# Side-chain swaps in a minibinder for a homeodomain-type protein

The surface covered by this binder was almost entirely helical, with leucines, isoleucines and methionines interspersed among charged and polar side chains. It belonged to a homeodomain phBC6A51-type domain-containing protein from Kiritimatiellales, and the sequence shown may be a single domain of that protein.

Target: METGQSKKTNLTPRQERLLVELVKTPDIQAAAKAAEVGRTTVYRWLEQPEFAAELDRCRNQAMNEALCNIKSLSSKAVQVMQELLDSENHSVRRMVCKDVLRHALQLREMEEIEQRLSRIEREMEKLNPGGRS

Starting minibinder: SGDEEFKREMLRAQKIAFRNILSTFVGLSQIVADNPGIPSEIYDRKASRVASVSNRMDFDDLDAIRRRKELLSELLDILAEFVPDLRAAL

This is the structural model for those sequences.
């Protein structure tokens, strides 16, 4: 999407490669192997505030991208429902409507999860605002 | 396209949410580690509950969207309790 093209970081290409792998998996050993970075170096970078902040940003961006994909799929389902408005097949119309409503509810619930986490993160920063910069 | 693709994207989103919640739990736990005056019992109780919920998380069942959301919400409840416990101890 916009990763690496229109935004600049203070991170090296090796650090950015590791970030990508850490977003994919919480397994540090697997991420280190995939990014071809030594484990000692990975732990050193995880302790750096700038790297940790960028990792958090990338994880939040990955969540936003997943939610956007879900919205796109829900919009396609609504489009199919609209195309079936004149359909005489009552059972197909009802099934598509149920799916669209279920998708919308599930998407909203995940947006709430993300919002709750963001609030907790802001409250955590208030407890220790200068301790990690 | 269709319902199965939706379920796959939701699974992806729920995996990401789970990792993000655990990362925030580690951040809250670090506050305990950095402040010797905070009783370690606060961390121990939260960690036990987080482990219990995490053991019930199932990412192999594509259809378990509601159950995973319920477990994610339980994890967030634990974290939401952790914050005021830390504030009171600081």
């Amino acid at each position: 999407m916009e990763t690496g093209q229109s935004k600049k970081t203070n991170l090296t290409p090796r650090q950015e490669r590791l970030l990508v792998e850490l977003v994919k998996t919480p397994d540090i050993q697997a991420a280190a192997k995939a990014a071809e970075v030594g484990r000692t170096t990975v732990y050193r970078w995880l302790e750096q505030p700038e790297f940790a902040a960028e990792l958090d940003r990338c994880r939040n961006q990955a969540m936003n991208e997943a939610l956007c994909n879900i919205k796109s799929l829900s919009s396609k389902a609504v489009q199919v429902m609209q195309e079936l408005l004149d359909s005489e097949n009552h059972s197909v119309r009802r099934m598509v409507c149920k799916d669209v409503l279920r998708h919308a509810l599930q998407l909203r619930e995940m947006e709430e999860i993300e919002q709750r986490l963001s609030r907790i993160e802001r409250e955590m920063e208030k407890l220790n605002p200068g301790g990690r910069s | 396209s269709g319902d199965e693709e939706f379920k796959r994207e939701m699974l992806r989103a729920q995996k990401i949410a789970f990792r993000n919640i655990l990362s925030t739990f580690v951040g809250l736990s670090q506050i305990v580690a950095d402040n010797p005056g905070i009783p370690s019992e606060i961390y121990d109780r939260k960690a036990s509950r987080v482990a219990s919920v995490s053991n019930r998380m199932d990412f192999d069942d594509l259809d378990a969207i509601r159950r995973r959301k319920e477990l994610l919400s339980e994890l967030l409840d634990i974290l939401a309790e952790f914050v005021p416990d830390l504030r009171a101890a600081l």

The 90-residue binder faced the target mainly through its first and third helices. A script chose the swaps, and each variant was built on and compared with the best design so far, called the template. All structures and binding effects were computed, and none was tested by experiment.

Variant 1. Relative to the template, F6P, R19Q and I21L made the predicted interaction far weaker, and they were dropped. Binder Phe6 had rested against target Ile70, His103 and Gln106, whereas proline reached only His103. Binder Gln19 lost the arginine's contacts with target Thr25 and Pro26, while Leu21 still met target Leu117. The pose shifted, and hydrogen bonds to target His103 and Asn69 disappeared. Proline is small and disrupts helices, making it a plausible but unproven culprit.

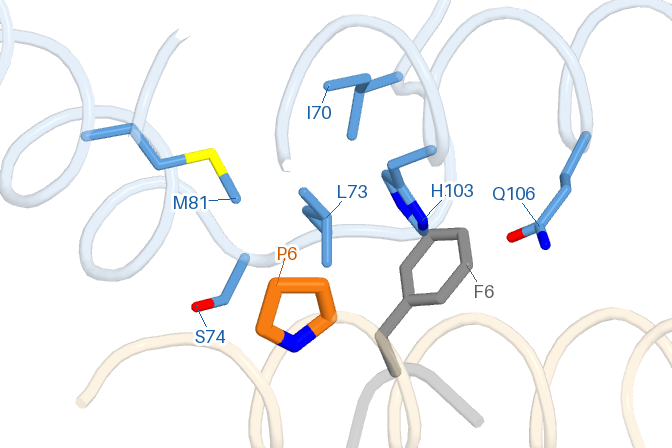
F6P near target Ile70, His103 and Gln106, with the old side chain gray, the new one orange and target residues blue. In every panel, a dashed line is a polar contact in that particular model; a bond that most other predictions lack is treated as absent in the text.

Variant 2. In terms of predicted binding, Q14V, R19W and S23Q were neither a gain nor a loss, so the template stayed. In the first helix, binder Trp19 lay against target Pro26, Ile28 and Arg59. Binder Val14 only grazed target Met110, which the glutamine had contacted well, and Gln23 found no lasting partner. Small gains and losses may have cancelled.

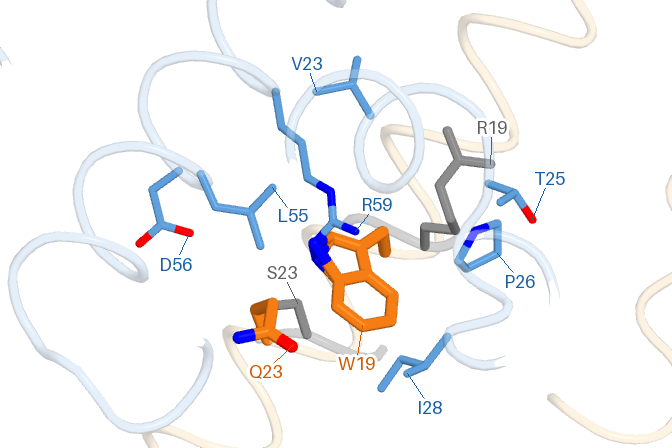
R19W and S23Q beside target Pro26, Ile28, Asp56 and Arg59.

Variant 3. The comparison for D3S, R19K and L90M returned about the same predicted binding, and the template was retained. Binder Ser3 gave up the aspartate's salt bridge to target Arg102 and hydrogen bond to His103, but also escaped the negative charge of target Asp99, perhaps an even trade. Binder Lys19 still touched target Pro26, and the terminal Met90 took over the leucine's contact with target Leu127.

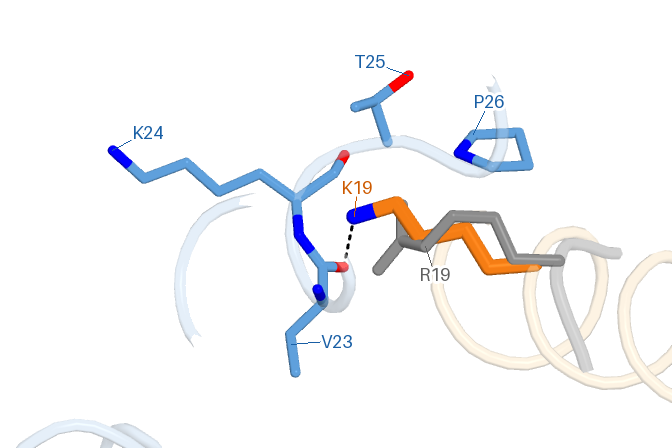
R19K with target Val23, Lys24, Thr25 and Pro26.

Variant 4. With I65V, L86D and R87N present, the binder's modelled hold loosened greatly, and the swaps were discarded. Binder Val65 still met target Gln106. At the end of the third helix, however, Leu86 and Arg87 had both covered target Leu127, and Arg87 had paired with target Glu123. Their replacements made no lasting contact, and binder Leu90 also left Leu127. Short polar side chains probably made poor cover for that hydrophobic spot.

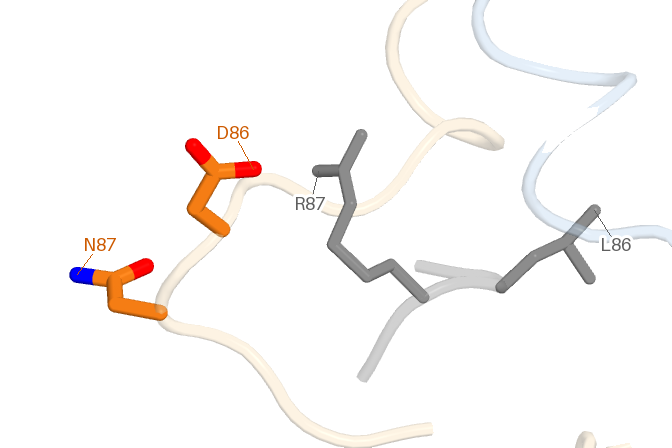
R87N and L86D, with the old binder laid onto the new pose and no target residue close enough to be drawn.

Variant 5. D3Y, Q14W and L76E made the predicted interaction much weaker than the template's and were set aside. The complex could not be placed reliably, leaving only the old contacts as a guide. Binder Leu76 had sat against target Ile113, Arg116 and Leu117, a largely nonpolar site where a carboxylate could be costly to bury. Tyrosine at binder position 3 could not keep the salt bridge to target Arg102, and Trp14 may have crowded target Met110.

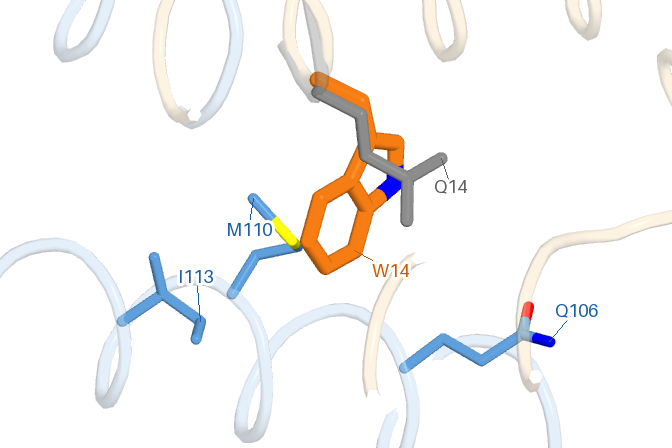
Q14W near target Gln106, Met110 and Ile113, with the variant laid onto the earlier design's pose.

Variant 6. For predicted binding, F6W and K69M were an improvement, and this variant became the template. Binder Trp6 kept the contacts with target Ile70 and His103, extended to Leu73 and Ser74, and formed a hydrogen bond with Gln106. An indole offers a broad nonpolar face and a hydrogen-bond donor, which seemed to suit this mixed site. In the third helix, binder Met69 gave up the lysine's salt bridge to target Glu109 but lay against both Glu109 and Met110. Either swap, or both, could have supplied the gain.

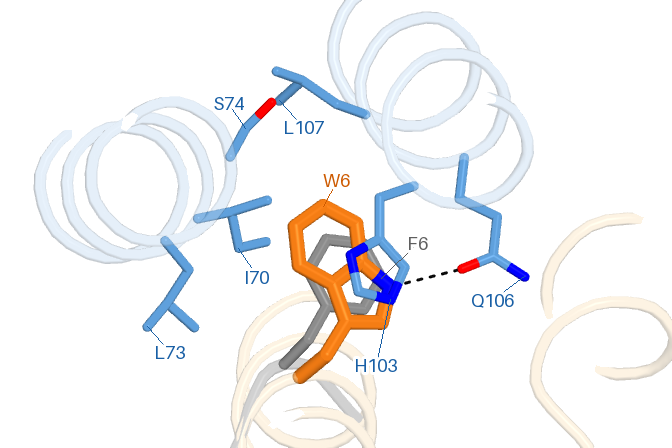
F6W among target Ile70, Leu73, Ser74, His103 and Gln106.

Variant 7. Set against the new template, G2L came out worse in predicted binding and was not kept. Binder Gly2, at the start of the first helix, had no regular partner. The leucine contacted target Glu123, Met124 and Leu127, but in a different pose, at the end of the site previously occupied by the binder's C-terminus. These contacts therefore belonged to another arrangement and did not simply add to the old interface.

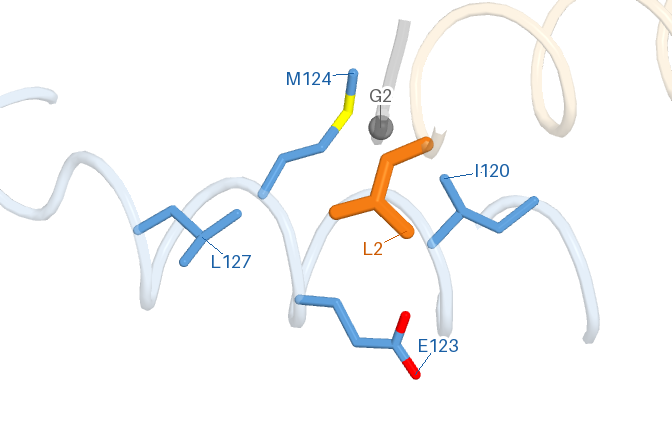
G2L near target Glu123, Met124 and Leu127, with the old binder laid onto the new pose.

Variant 8. Once R19L and M69I were in place, the predicted hold slackened sharply, and the template stood. No dependable pose emerged. Binder Arg19 had touched target Pro26 and donated a hydrogen bond to the backbone of Lys24, which a leucine side chain cannot do. At binder position 69, branched isoleucine may have fitted target Glu109 and Met110 less well than flexible methionine.

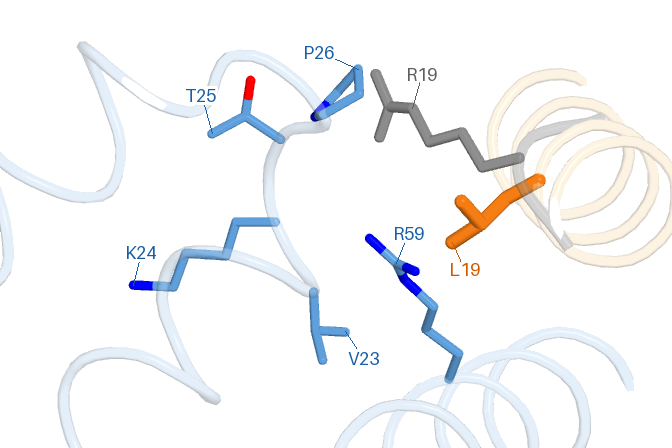
R19L near target Lys24, Pro26 and Arg59, with the variant laid onto the earlier design's pose.

Variant 9. Relative to the template, R12K left the predicted interaction neither stronger nor weaker, and it was not adopted. Binder Arg12 had only brushed target Glu65, Ala66 and Asn69, and lysine brushed Asn69 alone. With the charge preserved and the contact marginal, there was apparently little to lose in this template.

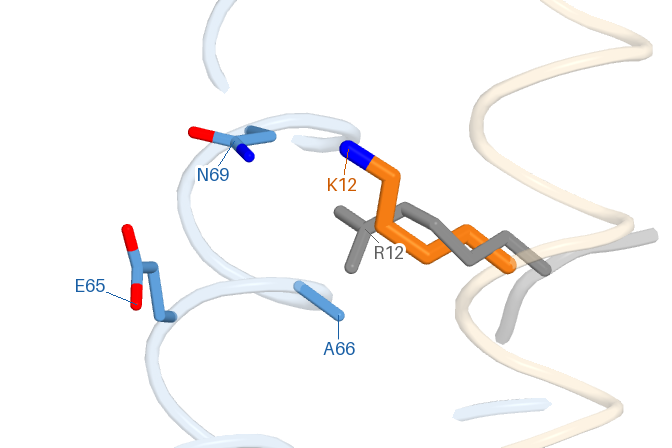
R12K beside target Glu65, Ala66 and Asn69.

Variant 10. In modelled binding, W6M, S73D and D77E were a long step backward and were abandoned. The binder's position was uncertain. Methionine lacked the ring that binder Trp6 had spread across target Ile70, Leu73 and His103. In the third helix, binder Ser73 and Asp77 had held target Arg116 by a hydrogen bond and a salt bridge. Two acids might seem to suit an arginine, but they could have repelled each other or missed the required geometry. The effects could not be separated.

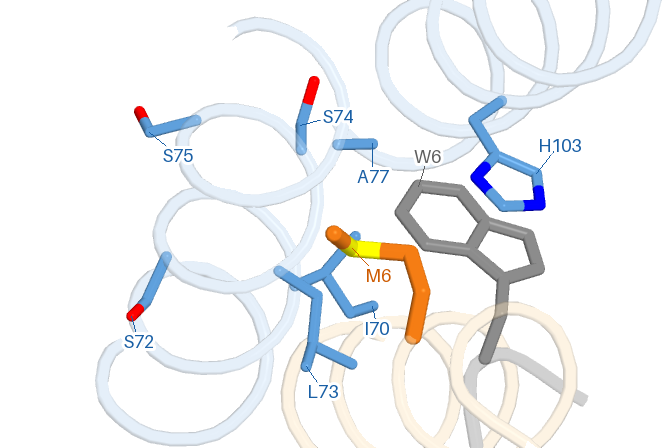
W6M near target Ile70, Leu73, Ser74 and His103, with the variant laid onto the earlier design's pose.

Variant 11. The prediction for A17S and G27R was far worse than for the template, which remained in place. No trustworthy pose was found. In the first helix, binder Ala17 had lightly touched target Met63, Met110 and Ile113, and Gly27 had grazed target Met124. Such faint contacts did not explain the result, although a hydroxyl or a bulky charge may have been hard to accommodate beside these nonpolar residues.

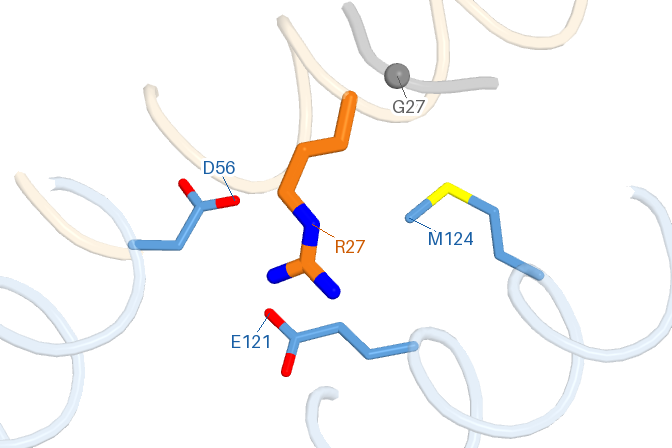
G27R near target Asp56, Glu121 and Met124, with the variant laid onto the earlier design's pose.

Variant 12. With G2L, I16L and V26A together, the predicted hold tightened, and all three entered the template. This time binder Leu2 settled against target Lys76 and Ala77. Binder Leu16 met target Ala62 and Met63 just as isoleucine had, and position 26 stayed out of contact. Leucine and alanine favor helices more than the branched residues they replaced, so they may have steadied the first helix. Since G2L alone had scored worse, its value apparently depended on its companions.

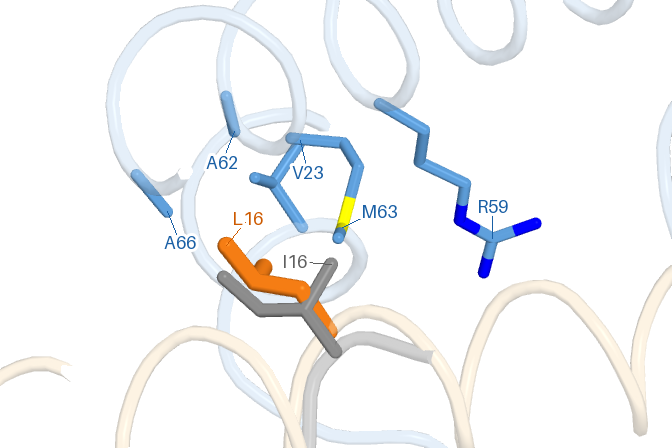
I16L beside target Arg59, Ala62, Met63 and Ala66.

Variant 13. S23D, R66Q and I78V made the predicted interaction stronger than the template's and were carried forward. Binder Asp23 turned the serine's hydrogen bond with target Arg59 into a salt bridge. In the third helix, Gln66 just reached target Glu109, and Val78 made no lasting contact. Binder Arg12 also gained a salt bridge to target Glu65. Better charge pairing was a reasonable explanation, though no swap was tested alone.

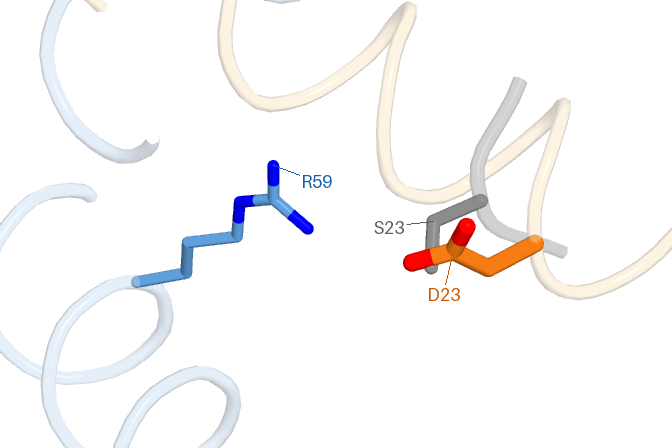
S23D facing target Arg59.

Variant 14. As for predicted binding, R12K, A17V and L90I were a step backward, and the template was unchanged. The binder adopted a different pose. Its Lys12 lacked the arginine's salt bridge to target Glu65, Val17 met target Ile70, and Ile90 contacted target Asn89 in place of Leu127. R12K had been neutral before that bridge formed, so it may have mattered more here. Alternatively, valine may have been too bulky for the alanine's place.

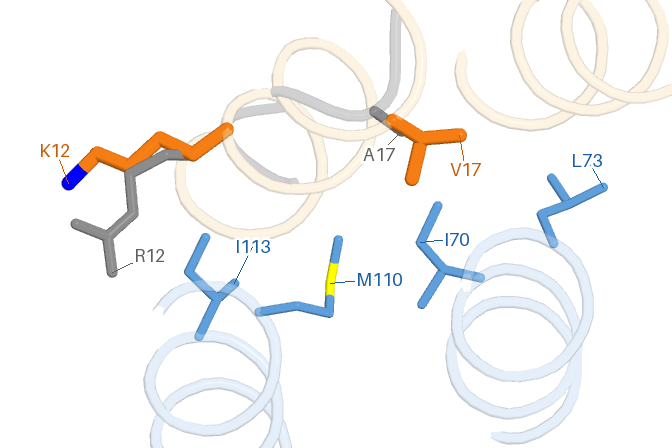
A17V and R12K near target Ile70, Leu73, Met110 and Ile113, with the old binder laid onto the new pose.

Variant 15. Compared with the template, I65Q came out ahead in predicted binding and was kept. Binder Ile65, in the third helix, had simply leaned on target Gln106. Glutamine preserved that contact and added a hydrogen bond, while binder Trp6 gained one to target Ser74. As the only swap, I65Q earned the credit, probably because an amide could satisfy a polar neighbor that isoleucine could only cover.

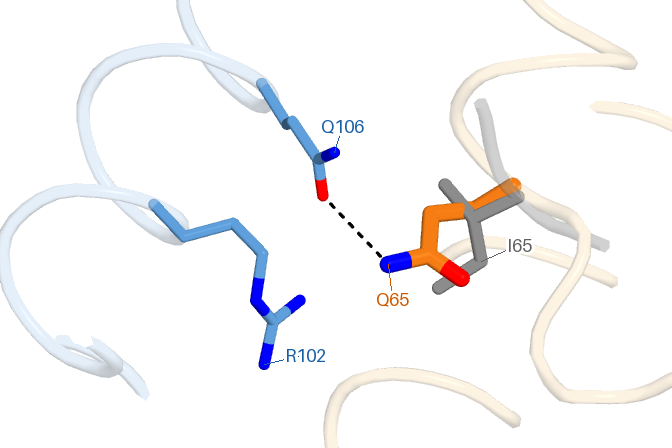
I65Q beside target Arg102 and Gln106.

Variant 16. With N20D present, the modelled hold loosened, and the swap was left out. Binder Asn20, in the first helix, had made only glancing contact with target Arg59 and Leu117. Aspartate put a negative charge near target Glu114, and binder Gln65 lost its contact with target Gln106. Because the two side chains are nearly the same shape, charge repulsion was the likely cause.

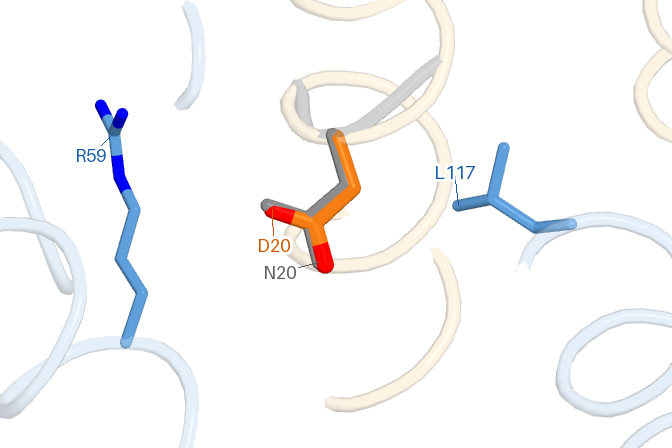
N20D with target Arg59 and Leu117.

Variant 17. Relative to the template, L79G made the predicted interaction neither stronger nor weaker, so leucine stayed. Binder Leu79, in the third helix, had rested on target Ile120, which glycine scarcely reached. That contact appeared dispensable, showing that a hydrophobic residue can sit at an interface without contributing much.

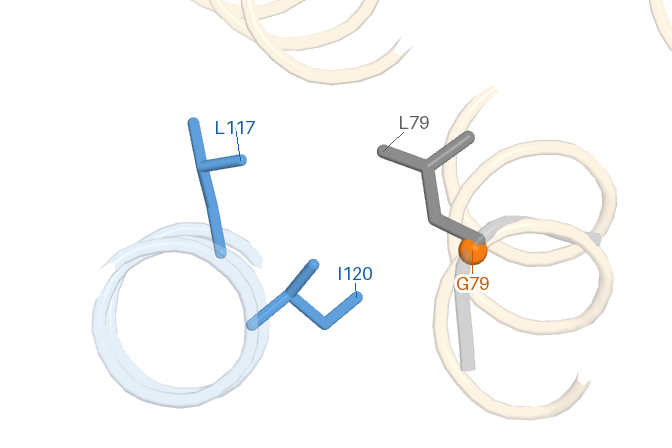
L79G near target Leu117 and Ile120.

The best design overall was variant 15, carrying G2L, F6W, I16L, S23D, V26A, I65Q, R66Q, K69M and I78V. Its predicted binding was far better than the starting design's, and its interface was modelled with confidence.

Final minibinder: SLDEEWKREMLRAQKLAFRNILDTFAGLSQIVADNPGIPSEIYDRKASRVASVSNRMDFDDLDAQQRRMELLSELLDVLAEFVPDLRAAL

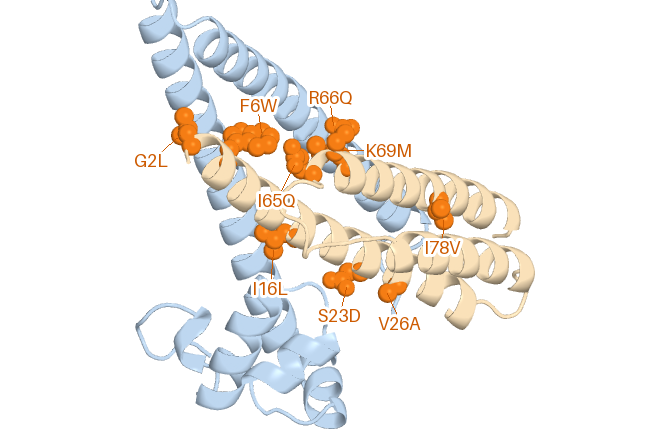
The whole final complex, with the target pale blue, the binder pale orange and side chains that differ from the start as orange spheres.

Taken together, the predictions favored nonpolar cover along the target's helices. That meant tryptophan at binder position 6, against target Ile70, Leu73 and His103; methionine at 69, against Met110 and Ile113; leucine at 76, against Ile113 and Leu117; and leucine at 86 with leucine or methionine at 90, against Leu127. Most of these preferences were inferred from combined swaps.

Around that cover, the favored designs matched the target's polar groups. Binder Gln65 with target Gln106 had the most direct support. Binder Asp23 paired with target Arg59, Arg12 with Glu65, Ser73 and Asp77 with Arg116, and Arg87 with Glu123. Binder position 19, near target Pro26, accepted arginine, lysine or tryptophan, while Asp3 and Leu79 appeared replaceable.

The predictions argued against an acid at binder position 20, near target Glu114, and against Leu2 without its companion swaps. Less certainly, they disfavored losing the aromatic ring at binder position 6, replacing the small residues at 17 and 27, and placing acidic or short polar side chains at 76, 86 and 87, where the target offered hydrophobic surface.